A site made of exposed strands, loops and helical turns poses a double chemical problem: a binder must satisfy polar backbone groups while covering nonpolar side chains that lie among charged ones. Here the site belonged to the leucine-rich repeat-containing N-terminal plant-type domain-containing protein of Fagus sylvatica.

Target sequence: MGTSSLDNKTDGRVTELHLSSPLDADGSFYYKKRLGGEISPSMLELGFLNYLNLSFNDFNLTHIPSFLGSMGSLRHLDLRWAKFSGLIPHPLGNLSSLRYLDLGGNDFNHACIPSFLGSMGNLRHLGLLRANFSGLIPH

Starting minibinder, 64 residues: MTYRVKEFRRRDDGTYLLVVEVENDDGESITLRIIFDAPDDPAETAERVAPLILKLAFALRLVA

The predicted pose of the binder on its target:
């Protein structure tokens, strides 16, 4: 009955997840399936993750998971065109190492741009285009 | 949902690229790319990492 599964504590040193549904080489996206459903909190088990790309998927207007703000190693978070909606969770402001954040192409249903985004001092890129924010957003 | 390894190689910066194709029972698939560090045994590390990634993928589903 001895199995190697008894030692399930092996850390994966996963640093990057590329879960985007990119266009085909000829630029056709029409027949390609996209990821949807729920982004599992099991992702928190990736304690060294610094790059997460979920762009061009279909999360069916659900909210961005607040637990992403607990992934303190993240430097790059790309959520473009993924059919997110609702409020941008304020825990994202805890991502003090984040250098790239793109929320463009989603539908935040006229929500205000959260002020914590302006306080994220290490950001080198913040994408908000075509995301349906309220107020006077520079275009 | 099943997966198969499409690519496994060392990158120029010393990390490893693991490319898996995840396929549902209808034959629809998406490609996931995982970058990881493997200080000891890269192939063994990939074998331990792949189930974790598959666990994450089971919470996600392919949509039209």
């Amino acid at each position: 009955m001895g199995t190697s599964s008894l030692d399930n504590k092996t850390d994966g040193r996963v640093t990057e997840l590329h879960l985007s549904s990119p266009l085909d080489a000829d630029g056709s996206f029409y027949y390609k399936k996209r990821l949807g459903g729920e982004i599992s909190p099991s992702m928190l088990e990736l304690g060294f993750l610094n790059y997460l790309n979920l762009s061009f998927n279909d999360f069916n207007l659900t909210h961005i998971p607040s637990f992403l703000g607990s992934m303190g190693s993240l430097r790059h978070l790309d959520l473009r065109w993924a059919k997110f909606s609702g409020l941008i969770p304020h825990p994202l402001g805890n991502l003090s190492s984040l250098r790239y954040l793109d929320l463009g192409g989603n539908d935040f249903n006229h929500a205000c741009i959260p002020s914590f985004l302006g306080s994220m001092g290490n950001l080198r890129h913040l994408g908000l285009l075509r995301a349906n924010f309220s107020g006077l957003i520079p275009h | 949902m099943t997966y198969r390894v499409k690519e496994f190689r060392r990158r120029d910066d010393g990390t490893y690229l693991l490319v898996v194709e995840v396929e549902n029972d209808d034959g629809e698939s998406i490609t996931l790319r995982i970058i990881f560090d493997a200080p000891d045994d890269p192939a063994e590390t990939a074998e331990r990492v792949a189930p974790l990634i598959l666990k994450l993928a089971f919470a996600l589903r392919l949509v039209a």

All structures and binding outcomes were computed, not measured. Each mutant carried substitutions in the binder and was compared with its parent, the best design up to that point.

## Mutant 1: I35V

Binder I35, in strand 3, hydrogen-bonded to the backbone of target T15 and E16 and rested against E16. Under I35V, predicted affinity went up, and the mutant became the parent. Valine made the same contacts, which left the gain unexplained.

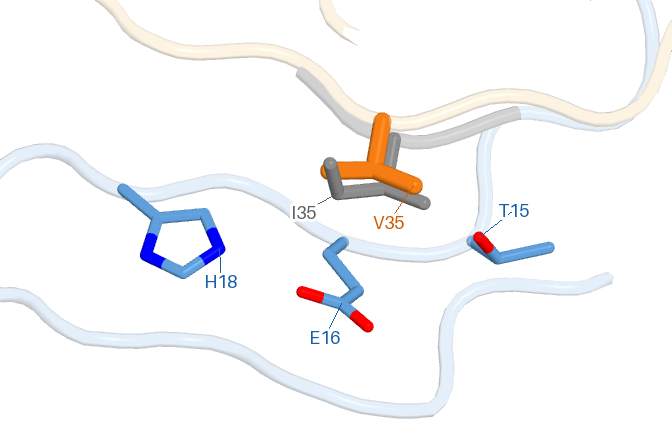
I35V is shown with the old side chain in gray, the new in orange, and target T15, E16 and H18 in blue. Here and below, any dashes link polar atoms that lie close in one sampled model; the discussion ignores those that don't recur across predictions.

## Mutant 2: V35K, R61Q, L62Y

Binder V35 paired with target T15 and E16; in strand 4, R61 paired with target G36, and L62 grazed target K33 to L35. The prediction read as a loss in affinity, so the parent stayed. No reliable bound arrangement emerged, and no single substitution could be blamed.

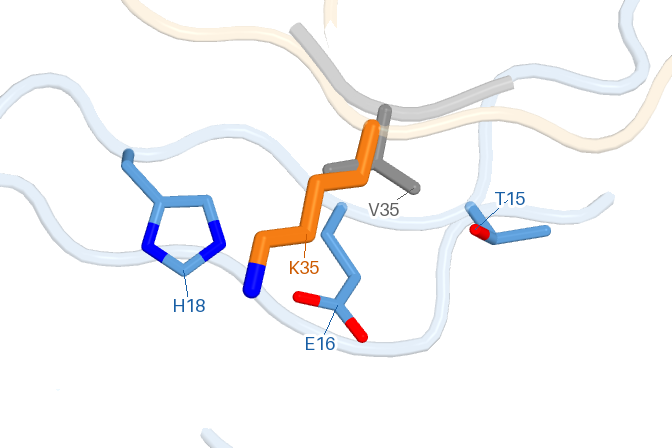
V35K is shown with target T15, E16 and H18.

## Mutant 3: L32Y, I34N, I53V

In binder strand 3, L32 covered target L19, and I34 covered target V14 and L17; helical I53 just reached target L17. This mutant ended up binding far worse in the model and was discarded. Its placement was uncertain, but polar asparagine plausibly suited that nonpolar patch poorly.

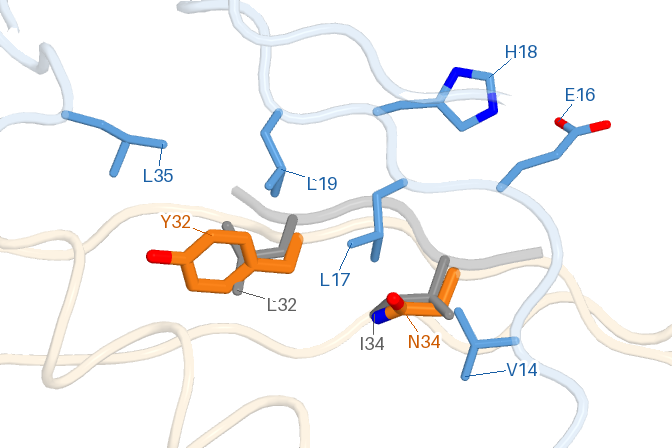
I34N and L32Y are shown near target V14, L17 and L19.

## Mutant 4: R33L, K55P

Binder R33, in strand 3, paired with target H18, while helical K55 touched target S42 and formed a salt bridge with target E45. Predicted engagement waned, and the parent stood. L33 preserved the pairing, but P55 lost the salt bridge. Proline, lacking an amide hydrogen, may also have disturbed the helix.

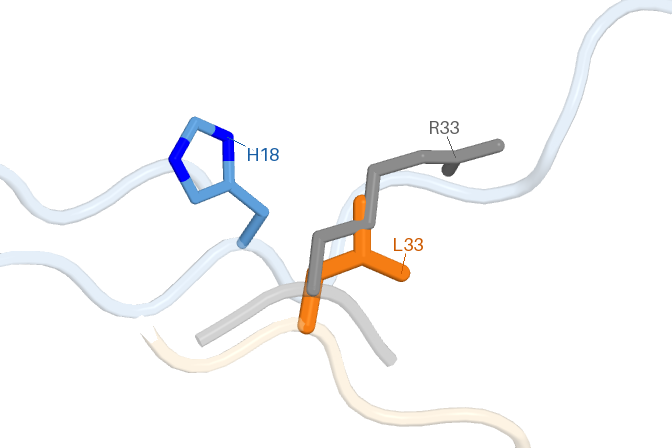
R33L is shown beside target H18.

## Mutant 5: R11Q

Binder R11, in strand 1, formed a salt bridge with target E16. The modelled R11Q interface was worse than the parent's and was rejected. Glutamine found no lasting contact, probably because it lacked arginine's charge and reach.

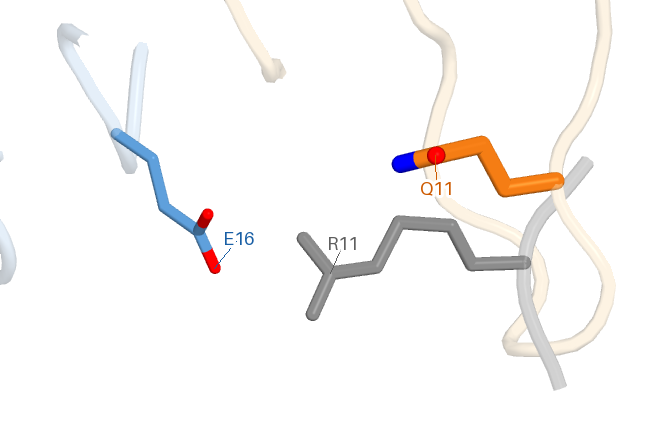
R11Q is shown with target E16.

## Mutant 6: R33Q, E44D

Binder R33 lay against target H18, whereas helical E44 had no regular partner. Under these substitutions, predicted affinity held steady, and the parent remained. Q33 kept both the packing and the backbone hydrogen bond, suggesting that this contact did not require a positive charge.

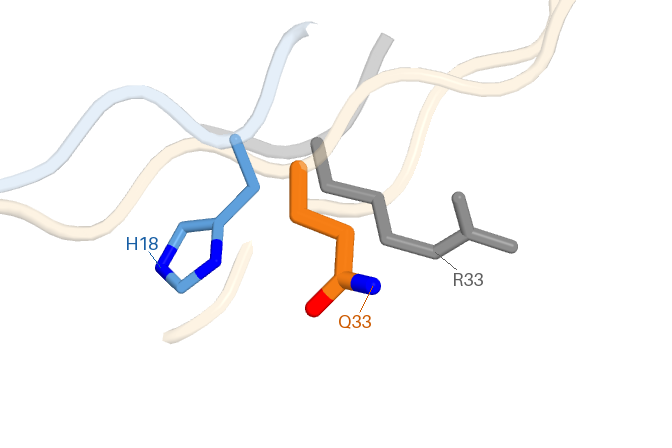
R33Q is shown beside target H18.

## Mutant 7: R33E, T45I

Binder R33 paired with target H18, and helical T45 rested on target G12. The calculation pointed to a loss in affinity, and neither substitution was kept. Without a dependable model of the complex, the cause could have been the reversed charge, the lost hydroxyl or both.

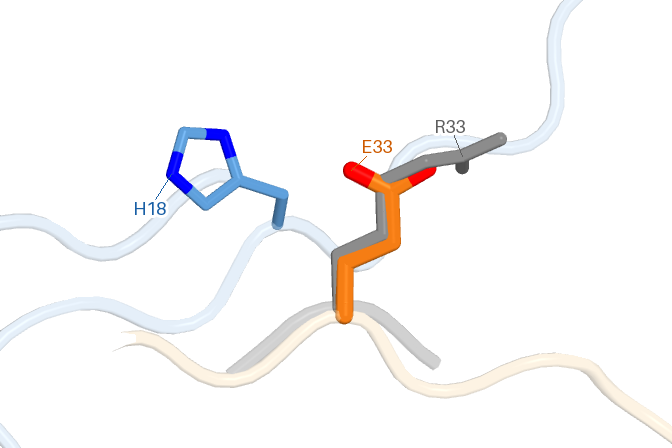
R33E is shown with target H18.

## Mutant 8: D37E

Binder D37, in the loop after strand 3, shared a backbone hydrogen bond with target R13. With D37E, the design was predicted to bind better and became the parent. E37 retained that bond, leaned against target R13 and T15, and formed a salt bridge with R13. The extra methylene probably brought its carboxylate within reach.

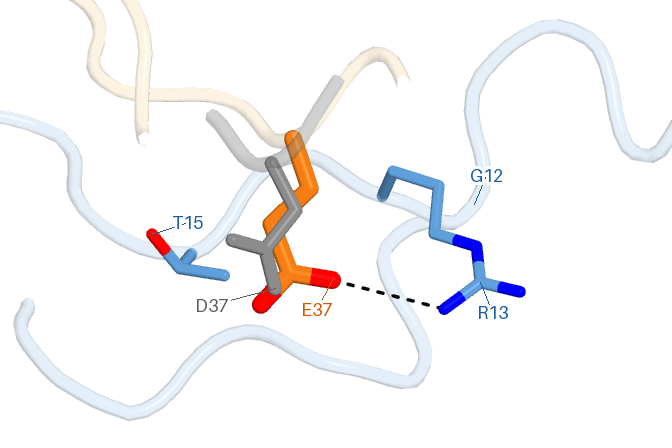
D37E is shown with target G12, R13 and T15.

## Mutant 9: V35Y, V63W

Binder V35 sat against target E16, and V63, in strand 4, against target R34 and D58. Computed engagement waned sharply, so both valines stayed. The mutant could not be placed reliably; large aromatic rings may have crowded one or both paired strands.

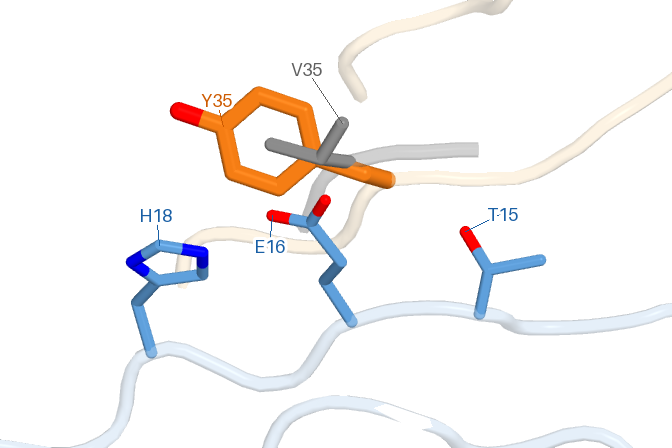
V35Y is shown with target T15, E16 and H18.

## Mutant 10: I34E, V49Y, K55R

Binder I34 covered target V14 and L17, helical V49 also met target V14, and K55 had no persistent contact in this parent. The predicted interface was far worse, and the mutant was dropped. No trustworthy contacts could be read. A carboxylate against nonpolar side chains was a plausible cause, as was tyrosine's bulk.

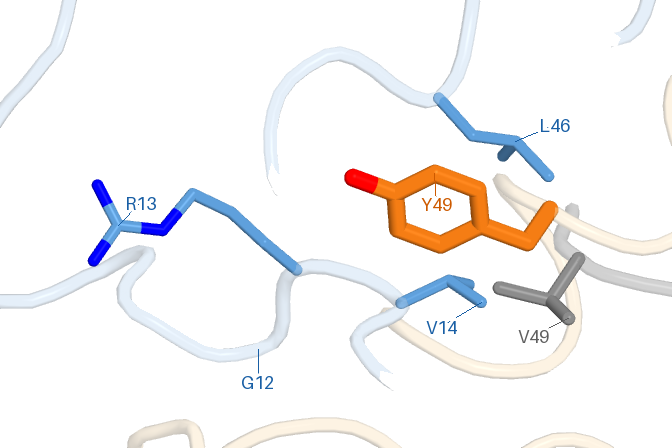
V49Y is shown among target G12, R13, V14 and L46.

## Mutant 11: L56A

Binder L56, in the helix, nestled against target S42 and M43. Under L56A, predicted affinity went down, leaving the parent in place. Alanine still touched target S42, but a backbone hydrogen bond replaced the packing against target M43. In this background, the lost nonpolar surface apparently went uncompensated.

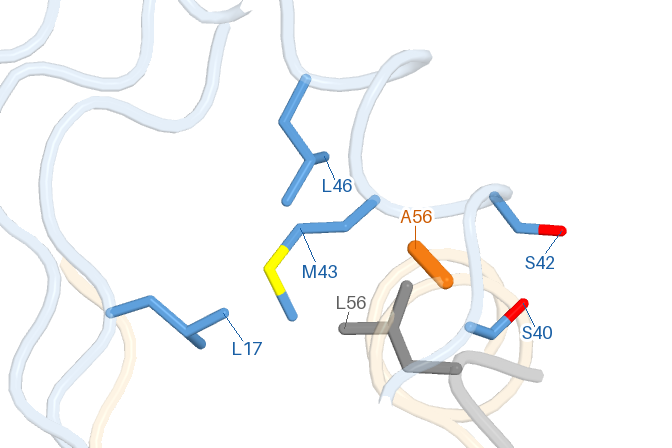
L56A is shown near target S42, M43 and L46.

## Mutant 12: A64L

The binder's terminal A64 only brushed target K32. The model indicated a loss in affinity, and alanine was retained. Leucine merely skimmed target K32 and K33, while binder V63 lost its packing against target R34. The added bulk may have unsettled its neighbour.

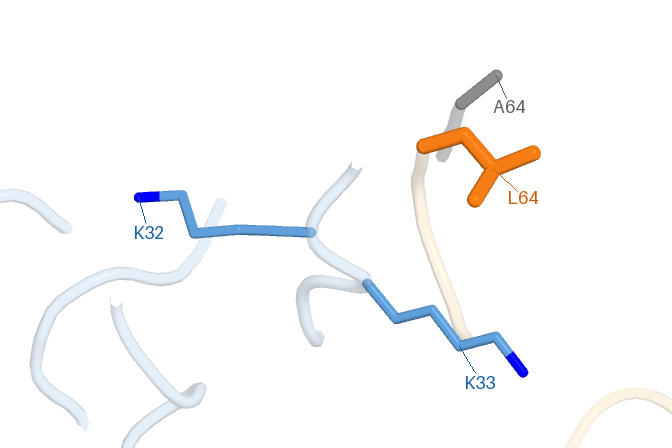
A64L is shown with target K32 and K33, the old binder superimposed on the new pose.

## Mutant 13: P39G, L56A, L62V

Binder loop residue P39 had no stable contact, L56 met target S42 and M43, and L62 lay against target K33. The mutant ended up binding better in the prediction, and all three substitutions were carried forward.

The G39 backbone hydrogen-bonded to target D11, A56 touched target M43, and V62 stayed on target K33. Binder E37 gained contacts with target T10 and G12 but lost its salt bridge. Glycine's flexibility may have let the loop settle closer. Since L56A alone had been unfavourable, the gain presumably depended on one or both accompanying substitutions.

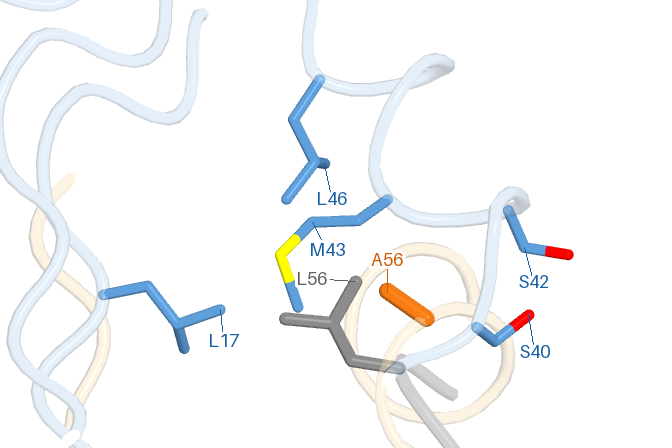
L56A is shown with target L17, S40, S42, M43 and L46.

## Mutant 14: A38R

Binder A38, in the same loop, lightly touched target D11. Modelled engagement by the A38R variant fell steeply, and it was rejected. Arginine formed no salt bridge and only grazed target G12. Binder E37 lost its packing on target T10, and G39 its bond to target D11, suggesting that the large side chain displaced the loop.

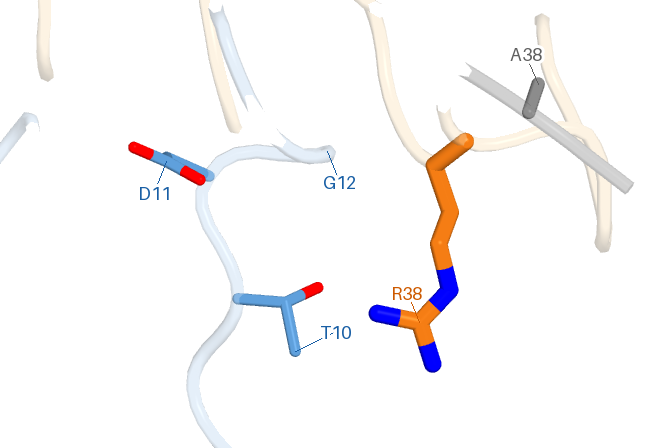
A38R is shown with target T10, D11 and G12.

## Mutant 15: K55R, A57L

In this parent's helix, K55 touched target S42 and formed a salt bridge with target E45, while A57 had no consistent partner. The computed interface was better, and the mutant became the parent. R55 kept the salt bridge and made a backbone hydrogen bond with target S42, while L57 reached target L19. Either the polar bond or the added nonpolar cover could have helped.

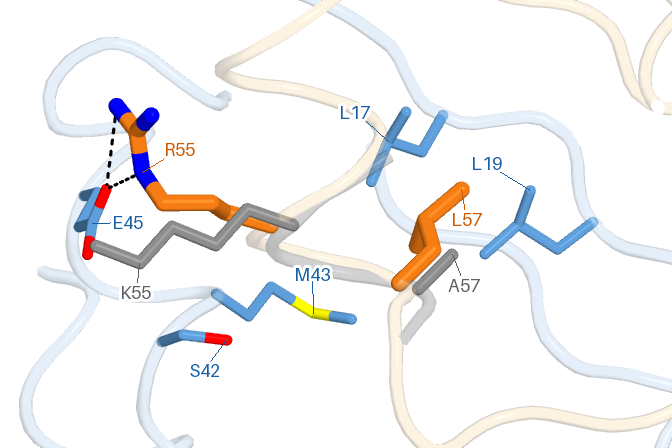
K55R and A57L are shown near target L19, S42 and E45.

## Mutant 16: A38H, R61V

Binder A38 brushed target D11, while R61 paired with target G36 and lay over target G37. Under these substitutions, predicted affinity dropped greatly, and the parent was kept. H38 scarcely reached target T10, V61 preserved the backbone pairing, and R55 lost its bond to target S42. Bulk at position 38 was again suspect, although R61V could have contributed.

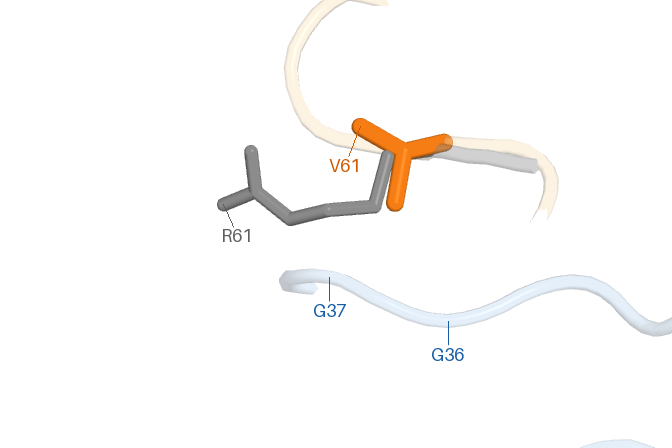
R61V is shown with target G36 and G37.

## The resulting design

The best design was mutant 15, which carried I35V, D37E, P39G, K55R, L56A, A57L and L62V. Its interface was modelled with confidence, and it was predicted to bind far better than the starting design.

Final sequence: MTYRVKEFRRRDDGTYLLVVEVENDDGESITLRIVFEAGDDPAETAERVAPLILRALFALRVVA

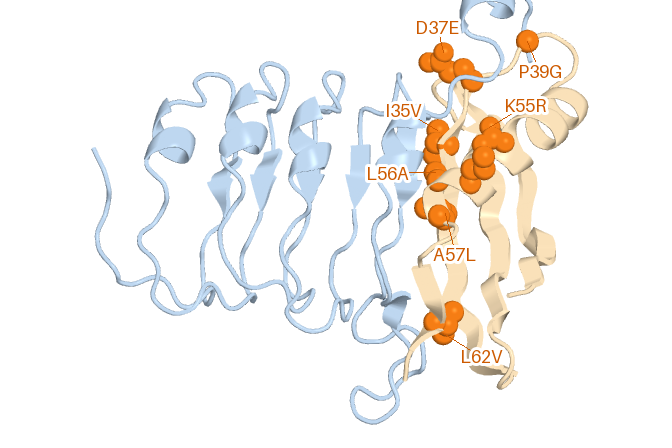
The whole complex is shown with the target pale blue, the binder pale orange and the substituted side chains as orange spheres.

The predictions favored a binder that paired its backbone with two stretches of the target: positions 33, 35 and 37 along target G12 to H18, and positions 59, 61 and 63 along target R34 to E38. Compact valine suited binder positions 35 and 63. Nonpolar side chains at 32, 34, 36, 49, 52, 53 and 57 covered target V14, L17, L19 and L46.

Around this core, the favored design set arginines at 11, 48 and 55 against target E16, D11 and E45, respectively, and its loop held glutamate at 37, alanine at 38 and glycine at 39. The predictions argued against removing the charge at 11, enlarging 38 or 64, or trimming 56 on its own. Less certainly, because these substitutions came in combinations, they disfavored polar residues at 34, large ones at 35, 49 or 63, and proline in the helix.